Designing a minibinder against a Tse2 toxin domain

The target is a Tse2 ADP-ribosyltransferase toxin domain-containing protein from Cyanobacteriota, possibly just one domain of it.

Target sequence: MSVSLAIESLPAFRRPAKFGGTGKDPIWQIDDKNIMGDLQAVQDTPTHVSILPRVTMSLERYEIALANTQNDWERVD

Starting binder sequence: MNIIKNAKLFISQEDLQSSFDILKEFREKSPGLAEKFTKQYKEFIRKNPDPDDDDDLIDFLKAVLDNPEKFEEE

Backbone model:
Amino acid sequence: MSVSLAIESLPAFRRPAKFGGTGKDPIWQIDDKNIMGDLQAVQDTPTHVSILPRVTMSLERYEIALANTQNDWERVD
Amino acid sequence: MNIIKNAKLFISQEDLQSSFDILKEFREKSPGLAEKFTKQYKEFIRKNPDPDDDDDLIDFLKAVLDNPEKFEEE
């Protein structure tokens, strides 16, 4: 799952006007320390991070791992 | 050295919701990929490094749903 290290690096259509974009939906943030266990945050560019399976796993296990972060996401605003 | 430290990670609400929606759809329609998911997803990311496309999970799963026979055999 793709995430960004900076709000400004999200595409303009993904950012609301208060962050210089054209989108209507809010932005959410999570601390990288909450990406653990079955998940791994891997930086592939200066601003792009992929939340990946840490080990070989099923799609269902990966989905459960992502769902377990649900309470760790905070709306930016 | 691809592991980040002490950083805030950002995503739009649309992408966060769409990721869960397509994961559910994929699980319902294509359970046979489950064992090979990790390898095929990581390989898809490696082959398709598009800096203008922040939705690699959605793109991967749509590609599988559109042409599942390409992803059933390795």

Every structure here is modelled and every verdict on binding is predicted from such a model, with nothing measured.

1. What does F10Y do in the binder's strand? Prediction: the modelled interaction is essentially unchanged, and the starting design remains the running best. Like phenylalanine, tyrosine makes a backbone hydrogen bond with target S4 and lies against target L5, A6, I7, I27, Q29 and V76. Its extra hydroxyl finds no evident partner.

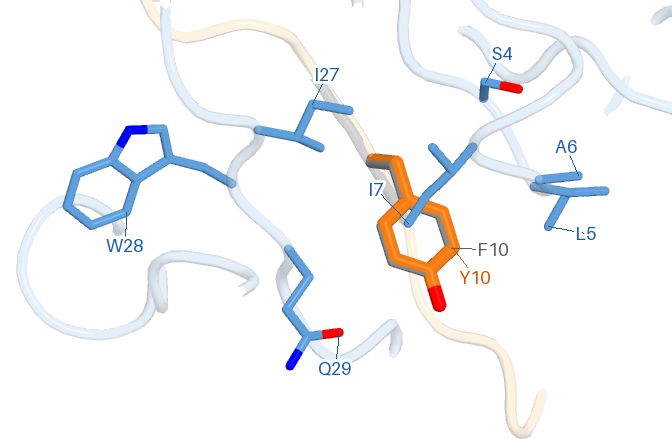
F10Y near target S4, I7, I27 and Q29, with the old side chain gray, the new one orange and target residues blue. The close-ups each come from a single predicted structure, whose polar contacts are dashed; the description keeps to bonds found in a majority of the models.

2. How does the binder fare with N2L in its opening loop and F26I in its first helix? Prediction: it is a poorer predicted binder, and neither substitution is kept. L2 retains the backbone hydrogen bond with target Q43 but loses touch with target V42, while I26 still meets target L59. Elsewhere, binder A34 gains target L59, but binder Y41 and L57 leave target P53 and Y62, respectively. Either substitution could be responsible.

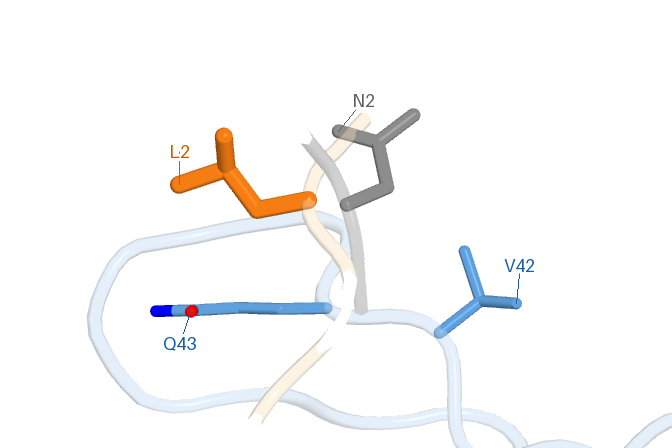
N2L beside target V42 and Q43.

3. What follows from F20V, F26L and R27V, all in the first helix? Prediction: the modelled interaction gets weaker, so the running best stands. The variant cannot be placed reliably, leaving its contacts unknown. In the starting design, binder F20 covers target L66 and A67, F26 meets target L59, and R27 forms a salt bridge with target E63. Smaller side chains probably cover this helix less well, and valine cannot supply the charge.

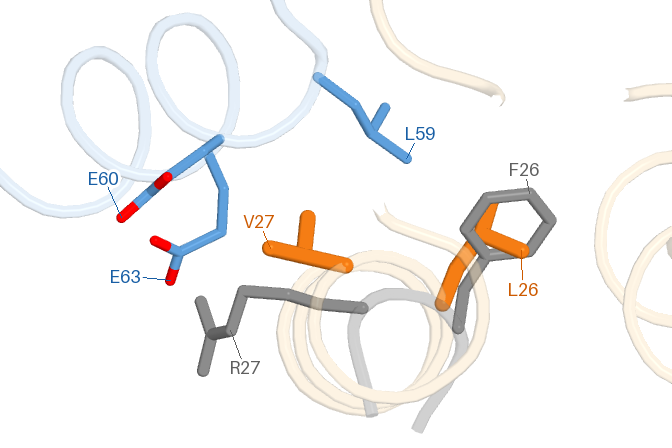
R27V and F26L with target L59, E60 and E63.

4. Suppose the opening loop takes N2T and the first helix takes L23M? Prediction: the pair is predicted to stabilize the complex, and this becomes the running best. T2 keeps the backbone bond with target Q43 but gives up target V42. M23 holds leucine's contacts with target L59, Y62 and E63 and also reaches L66, plausibly because methionine is longer and more flexible. Nearby, binder F20 gains target E63, and binder R27 and A34 gain target L59. This trial alone cannot divide the credit.

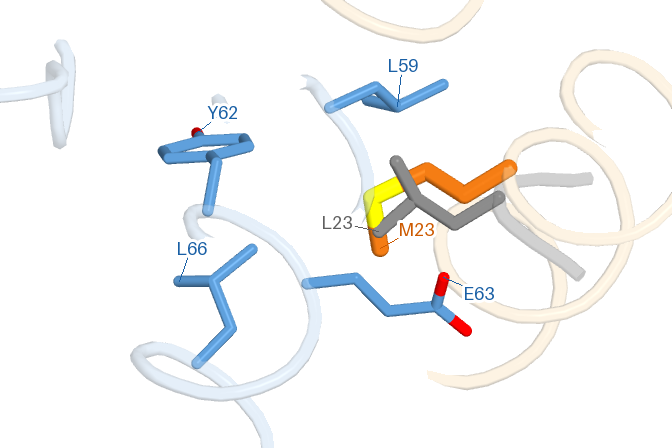
L23M among target L59, Y62, E63 and L66.

5. What about I4V in the opening loop, F10W in the strand and T38S in the second helix? Prediction: the result is a better predicted binder, and all three substitutions carry forward. V4 adds contact with target V42 and a backbone hydrogen bond with target A41. W10 offers a larger ring to the same neighbors, and S38 adds side-chain contact and a backbone bond with target M57. Binder K8 trades its salt bridge with target D31 for contact with Q29. The smaller residues may let the backbones approach, though no substitution is isolated.

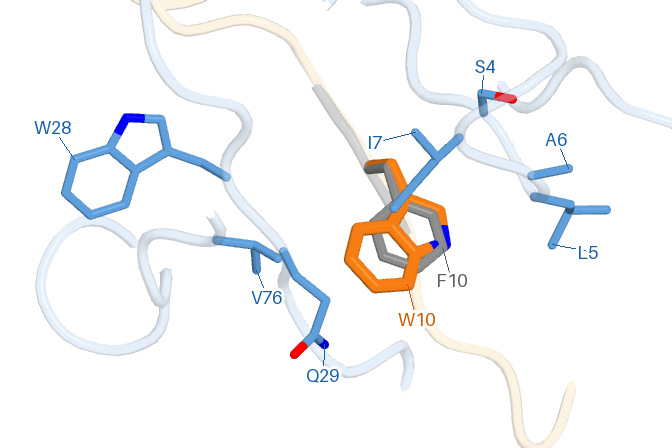
F10W with target S4, L5, A6, I7, Q29 and V76.

6. Does S19V in the first helix make a difference? Prediction: the modelled interaction holds about level, so serine stays. Valine touches target M1 just as serine does, while binder L57 loses its contact with that methionine. A greasier side chain here brings no apparent net benefit.

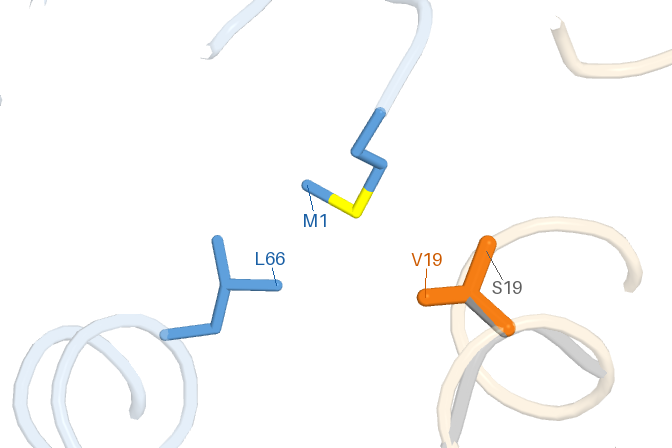
S19V near target M1 and L66.

7. What happens with A7E just before the strand and E14Q in the first helix? Prediction: the complex is predicted to be about as stable as before, and the running best is unchanged. E7 keeps the backbone bonds to target D32 and adds contact with target L5. Q14 gives up a salt bridge with target R14 but also removes a like charge near target D25. These effects may cancel.

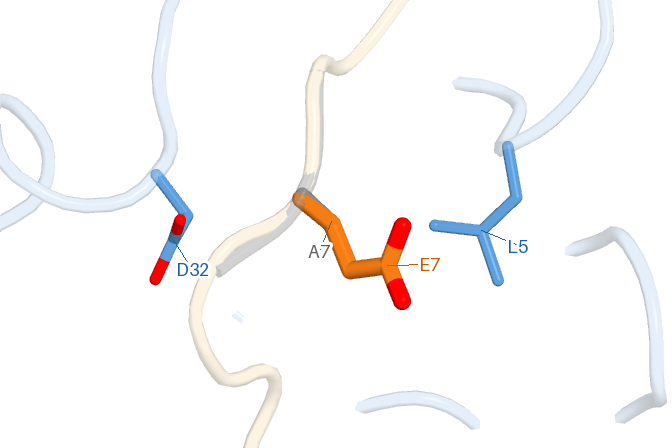
A7E beside target L5 and D32.

8. How does the second helix respond to E35R, F37Y and Y41F? Prediction: the modelled interaction gets much weaker, and the substitutions are dropped. Position 35 only grazes the target in either form. Y37 has no lasting contact, whereas F37 rests against target S58, L59 and Y62. Without its hydroxyl, residue 41 loses the hydrogen bond to the backbone of target M1 and moves from target L52 and P53 to L59 and Y62. Binder S38 also loses target T56, suggesting that the helix sits differently.

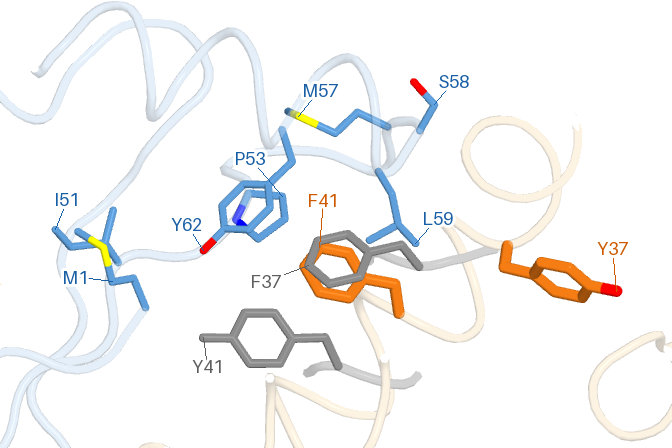
Y41F and F37Y with target M1, P53, M57, L59 and Y62.

9. What does M1Q do at the binder's N-terminus? Prediction: the modelled interaction gets stronger, giving a new running best. Methionine touches target V42 and D44, while glutamine touches only V42. A polar residue may suit a chain end, but the contacts do not explain the gain.

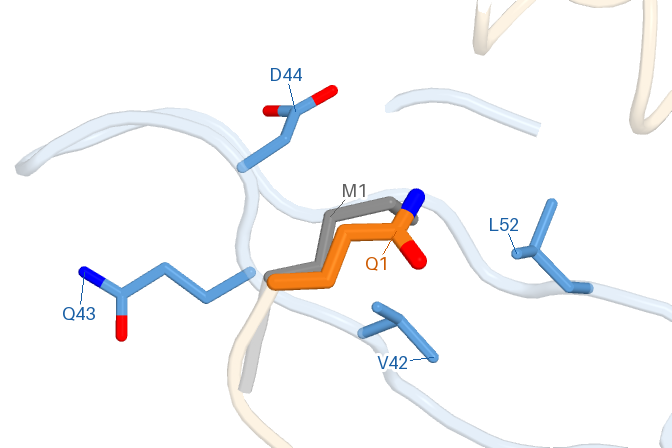
M1Q near target V42, Q43 and D44.

10. Where do W10F in the strand and A34M in the second helix lead? Prediction: this is a far poorer predicted binder, and it is set aside. F10 has the same partners as tryptophan. M34 still touches target L59 but loses alanine's backbone hydrogen bond to it, and binder F20 and R27 lose target E63 and L59, respectively. Bulk at position 34 may disturb the fit of the helices, although the smaller ring at position 10 could also contribute.

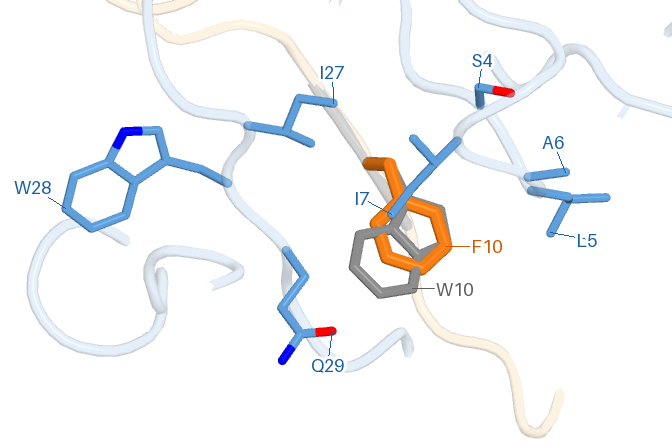
W10F with target S4, L5, I7, I27 and Q29.

11. What if W10D, M23R and Y41M change the strand and the first two helices together? Prediction: they are predicted to destabilize the complex greatly, and none is kept. No dependable binding arrangement emerges, so any explanation is tentative. Charges replace binder W10 and M23, both of which lie against largely nonpolar patches, and methionine cannot make the hydroxyl bond from binder Y41 to target M1.

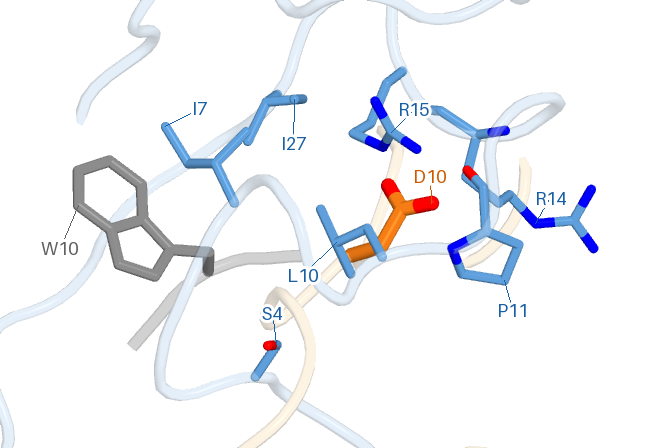
W10D, with the variant laid onto the earlier design's pose, near target S4, I7, R14 and I27.

12. How do Q13V in the first helix and S38H in the second fare? Prediction: the modelled interaction is far weaker, leaving the running best in place. The variant's position on the target is uncertain. Binder Q13 lies against target P26 and W28 and hydrogen-bonds to W28, which a valine side chain cannot do. Histidine may also be too large for the spot that binder S38 occupies beside target P53, T56 and M57.

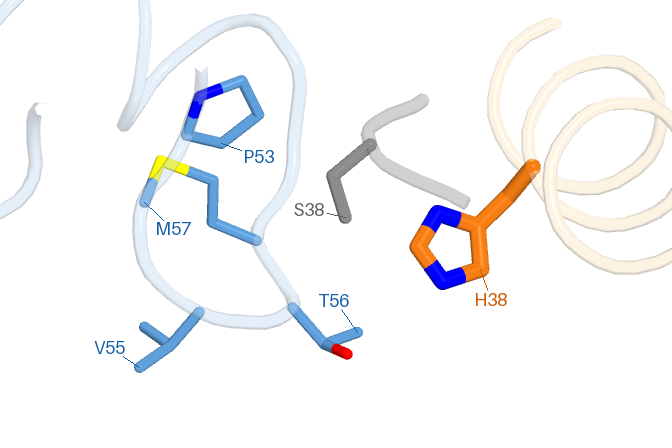
S38H, with the variant laid onto the earlier design's pose, near target P53, V55, T56 and M57.

13. What comes of combining W10F and A34M with Y41F? Prediction: the combination is a much poorer predicted binder than the running best, and is discarded. F10 again keeps its partners, and M34 touches target L59 and E60 without the backbone bond. F41 loses the hydrogen bond to target M1 and shifts toward target M57, S58, L59 and Y62. The first two substitutions already fare badly in trial 10, so the cost of Y41F itself is unclear.

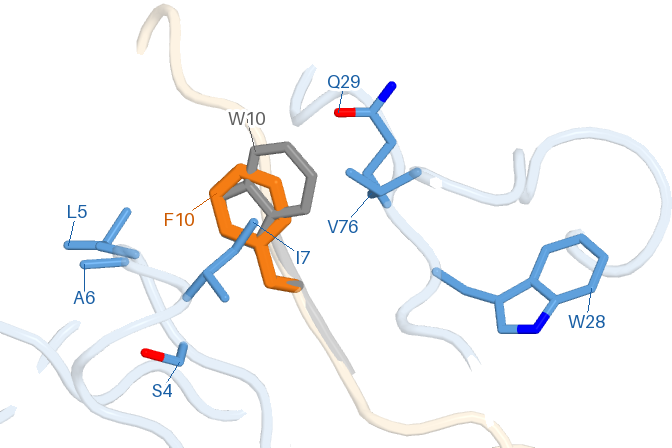
W10F with target S4, L5, I7, Q29 and V76.

14. What does D56H do in the third helix? Prediction: it is predicted to destabilize the complex, so aspartate stays. The D56 side chain hydrogen-bonds to the backbone of target M1 and S2 and to the side chains of target S2 and S50. Histidine retains only a bond from its own backbone to S2. A compact carboxylate seems well suited to this cluster of hydrogen-bond donors.

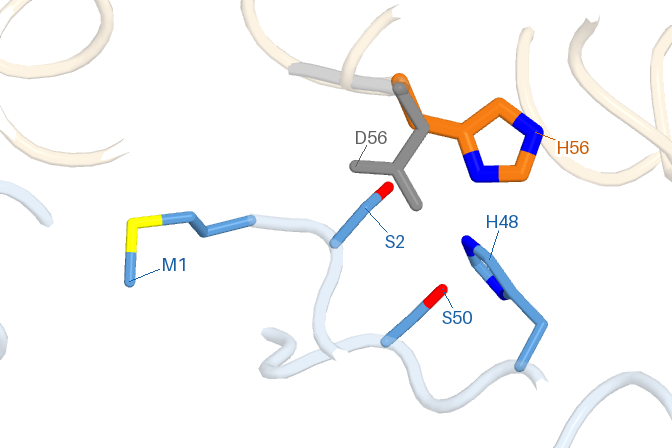
D56H near target M1, S2, H48 and S50.

15. Suppose the first helix takes E14K and M23L? Prediction: the modelled interaction weakens sharply, and neither substitution carries forward. K14 lies against target R14 and D25, with a like charge replacing the salt bridge to R14. L23 no longer reaches target L66, and binder F20 and A34 lose target E63 and L59, respectively. Both substitutions offer plausible causes.

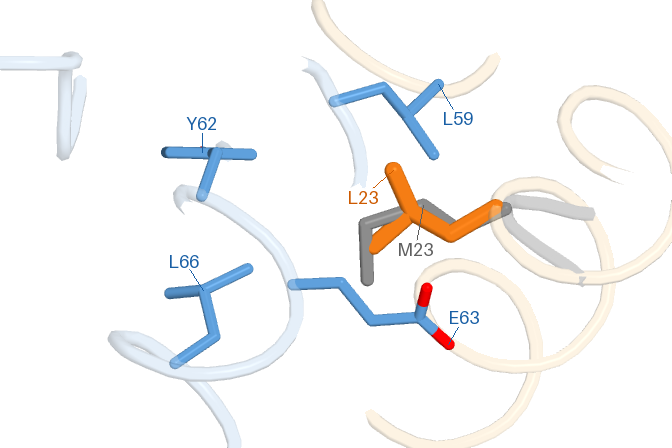
M23L among target L59, Y62, E63 and L66.

16. What about Y41L in the second helix and D53W in the following loop? Prediction: the variant is a far poorer predicted binder, and the running best holds. L41 keeps no consistent hold on the target, giving up tyrosine's bond to target M1 and its contact with L52 and P53. W53 lies against target V3, S4 and H48, whereas aspartate touches P11 and F13. The new contacts apparently fail to make up for those lost.

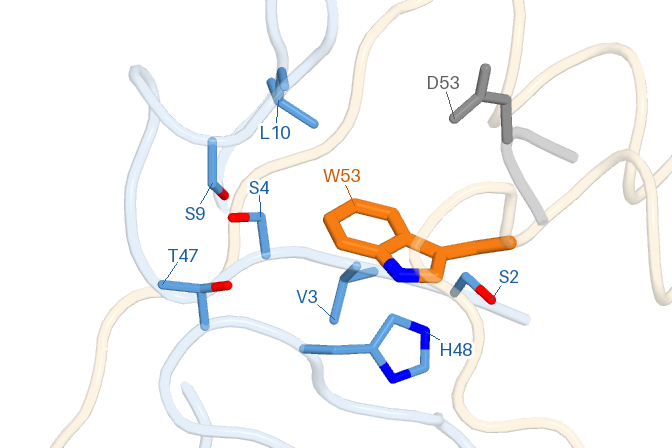
D53W, with the old binder laid onto the new pose, near target V3, S4 and H48.

17. How does the binder take A34L in the second helix and D54L in the following loop? Prediction: a large destabilization of the complex is predicted, and both are dropped. L34 loses alanine's contact and backbone bond with target L59. L54 touches target P53 instead of forming a salt bridge with target R14. A larger residue at position 34 again accompanies a poor result, but the lost charge could matter as much.

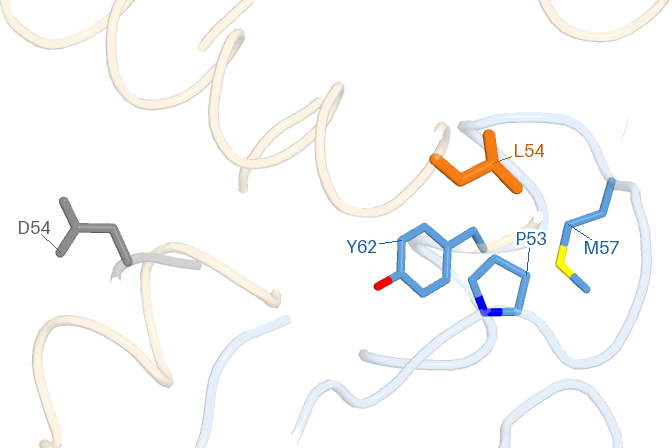
D54L, with the old binder laid onto the new pose, near target P53, M57 and Y62.

18. What does M23L do on its own? Prediction: the modelled interaction gets much weaker, so methionine stays. Leucine loses target L66, binder F20 loses target E63, and binder R27 and A34 lose target L59, largely undoing the contacts gained in trial 4. Methionine's reach appears to help seat its neighbors too. This substitution could account for the result of trial 15 without any cost from E14K.

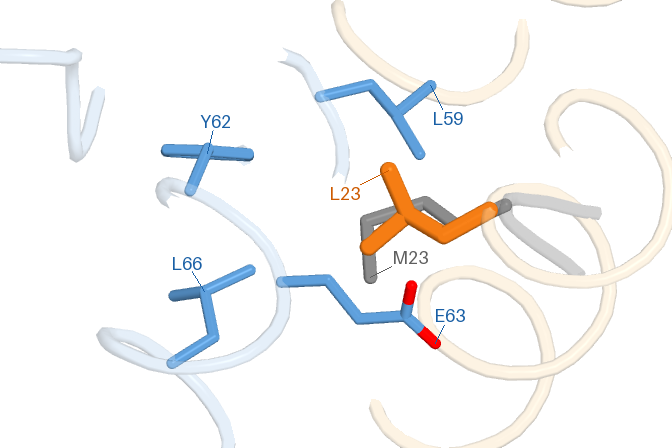
M23L with target L59, Y62, E63 and L66.

19. What follows from D55F in the loop before the third helix? Prediction: it gives a poorer predicted binder and is not kept. Aspartate touches target M1 and S2 and hydrogen-bonds to the S2 backbone, whereas phenylalanine turns to target F13 and R14. Binder D53 loses target P11 and F13, and binder D56 loses its bond to target M1. The ring seems to disrupt the acidic loop's fit.

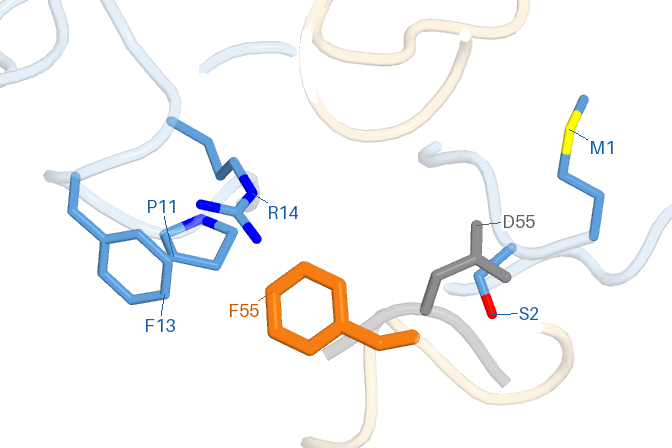
D55F near target M1, S2, F13 and R14.

The best design overall comes from trial 9 and carries M1Q, N2T, I4V, F10W, L23M and T38S. It is a far better predicted binder than the start, and its interface is modelled with confidence.

Final binder sequence: QTIVKNAKLWISQEDLQSSFDIMKEFREKSPGLAEKFSKQYKEFIRKNPDPDDDDDLIDFLKAVLDNPEKFEEE

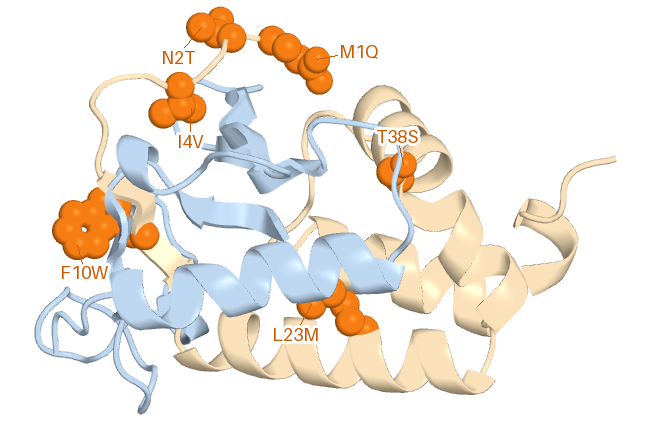
The whole final complex, with the target pale blue, the binder pale orange and side chains that differ from the start as orange spheres.

What does this target want from a binder? The predictions favor a strand that pairs through its backbone with target W28, I30 and S4, with nonpolar binder L9 and I11 flanking an aromatic residue at position 10. Against the target helix spanning L59 to A67, they favor a long, flexible, nonpolar side chain at binder position 23, where methionine clearly outdoes leucine, supported by aromatic F20, F26 and F37 and positively charged R27. At the target's N-terminus, they favor aspartates at binder positions 55 and 56. At the binder's own N-terminus, glutamine beats methionine for reasons that remain unclear.

Less certainly, because these positions change only in combination, the predictions favor small residues at binder positions 34 and 38, tyrosine with its hydroxyl at 41, glutamine at 13 and an acid at 54 facing target R14. They suggest avoiding bulk where the second helix meets the target's backbone, charge at positions 10 and 23, and rings in place of the hydrogen-bonding aspartates.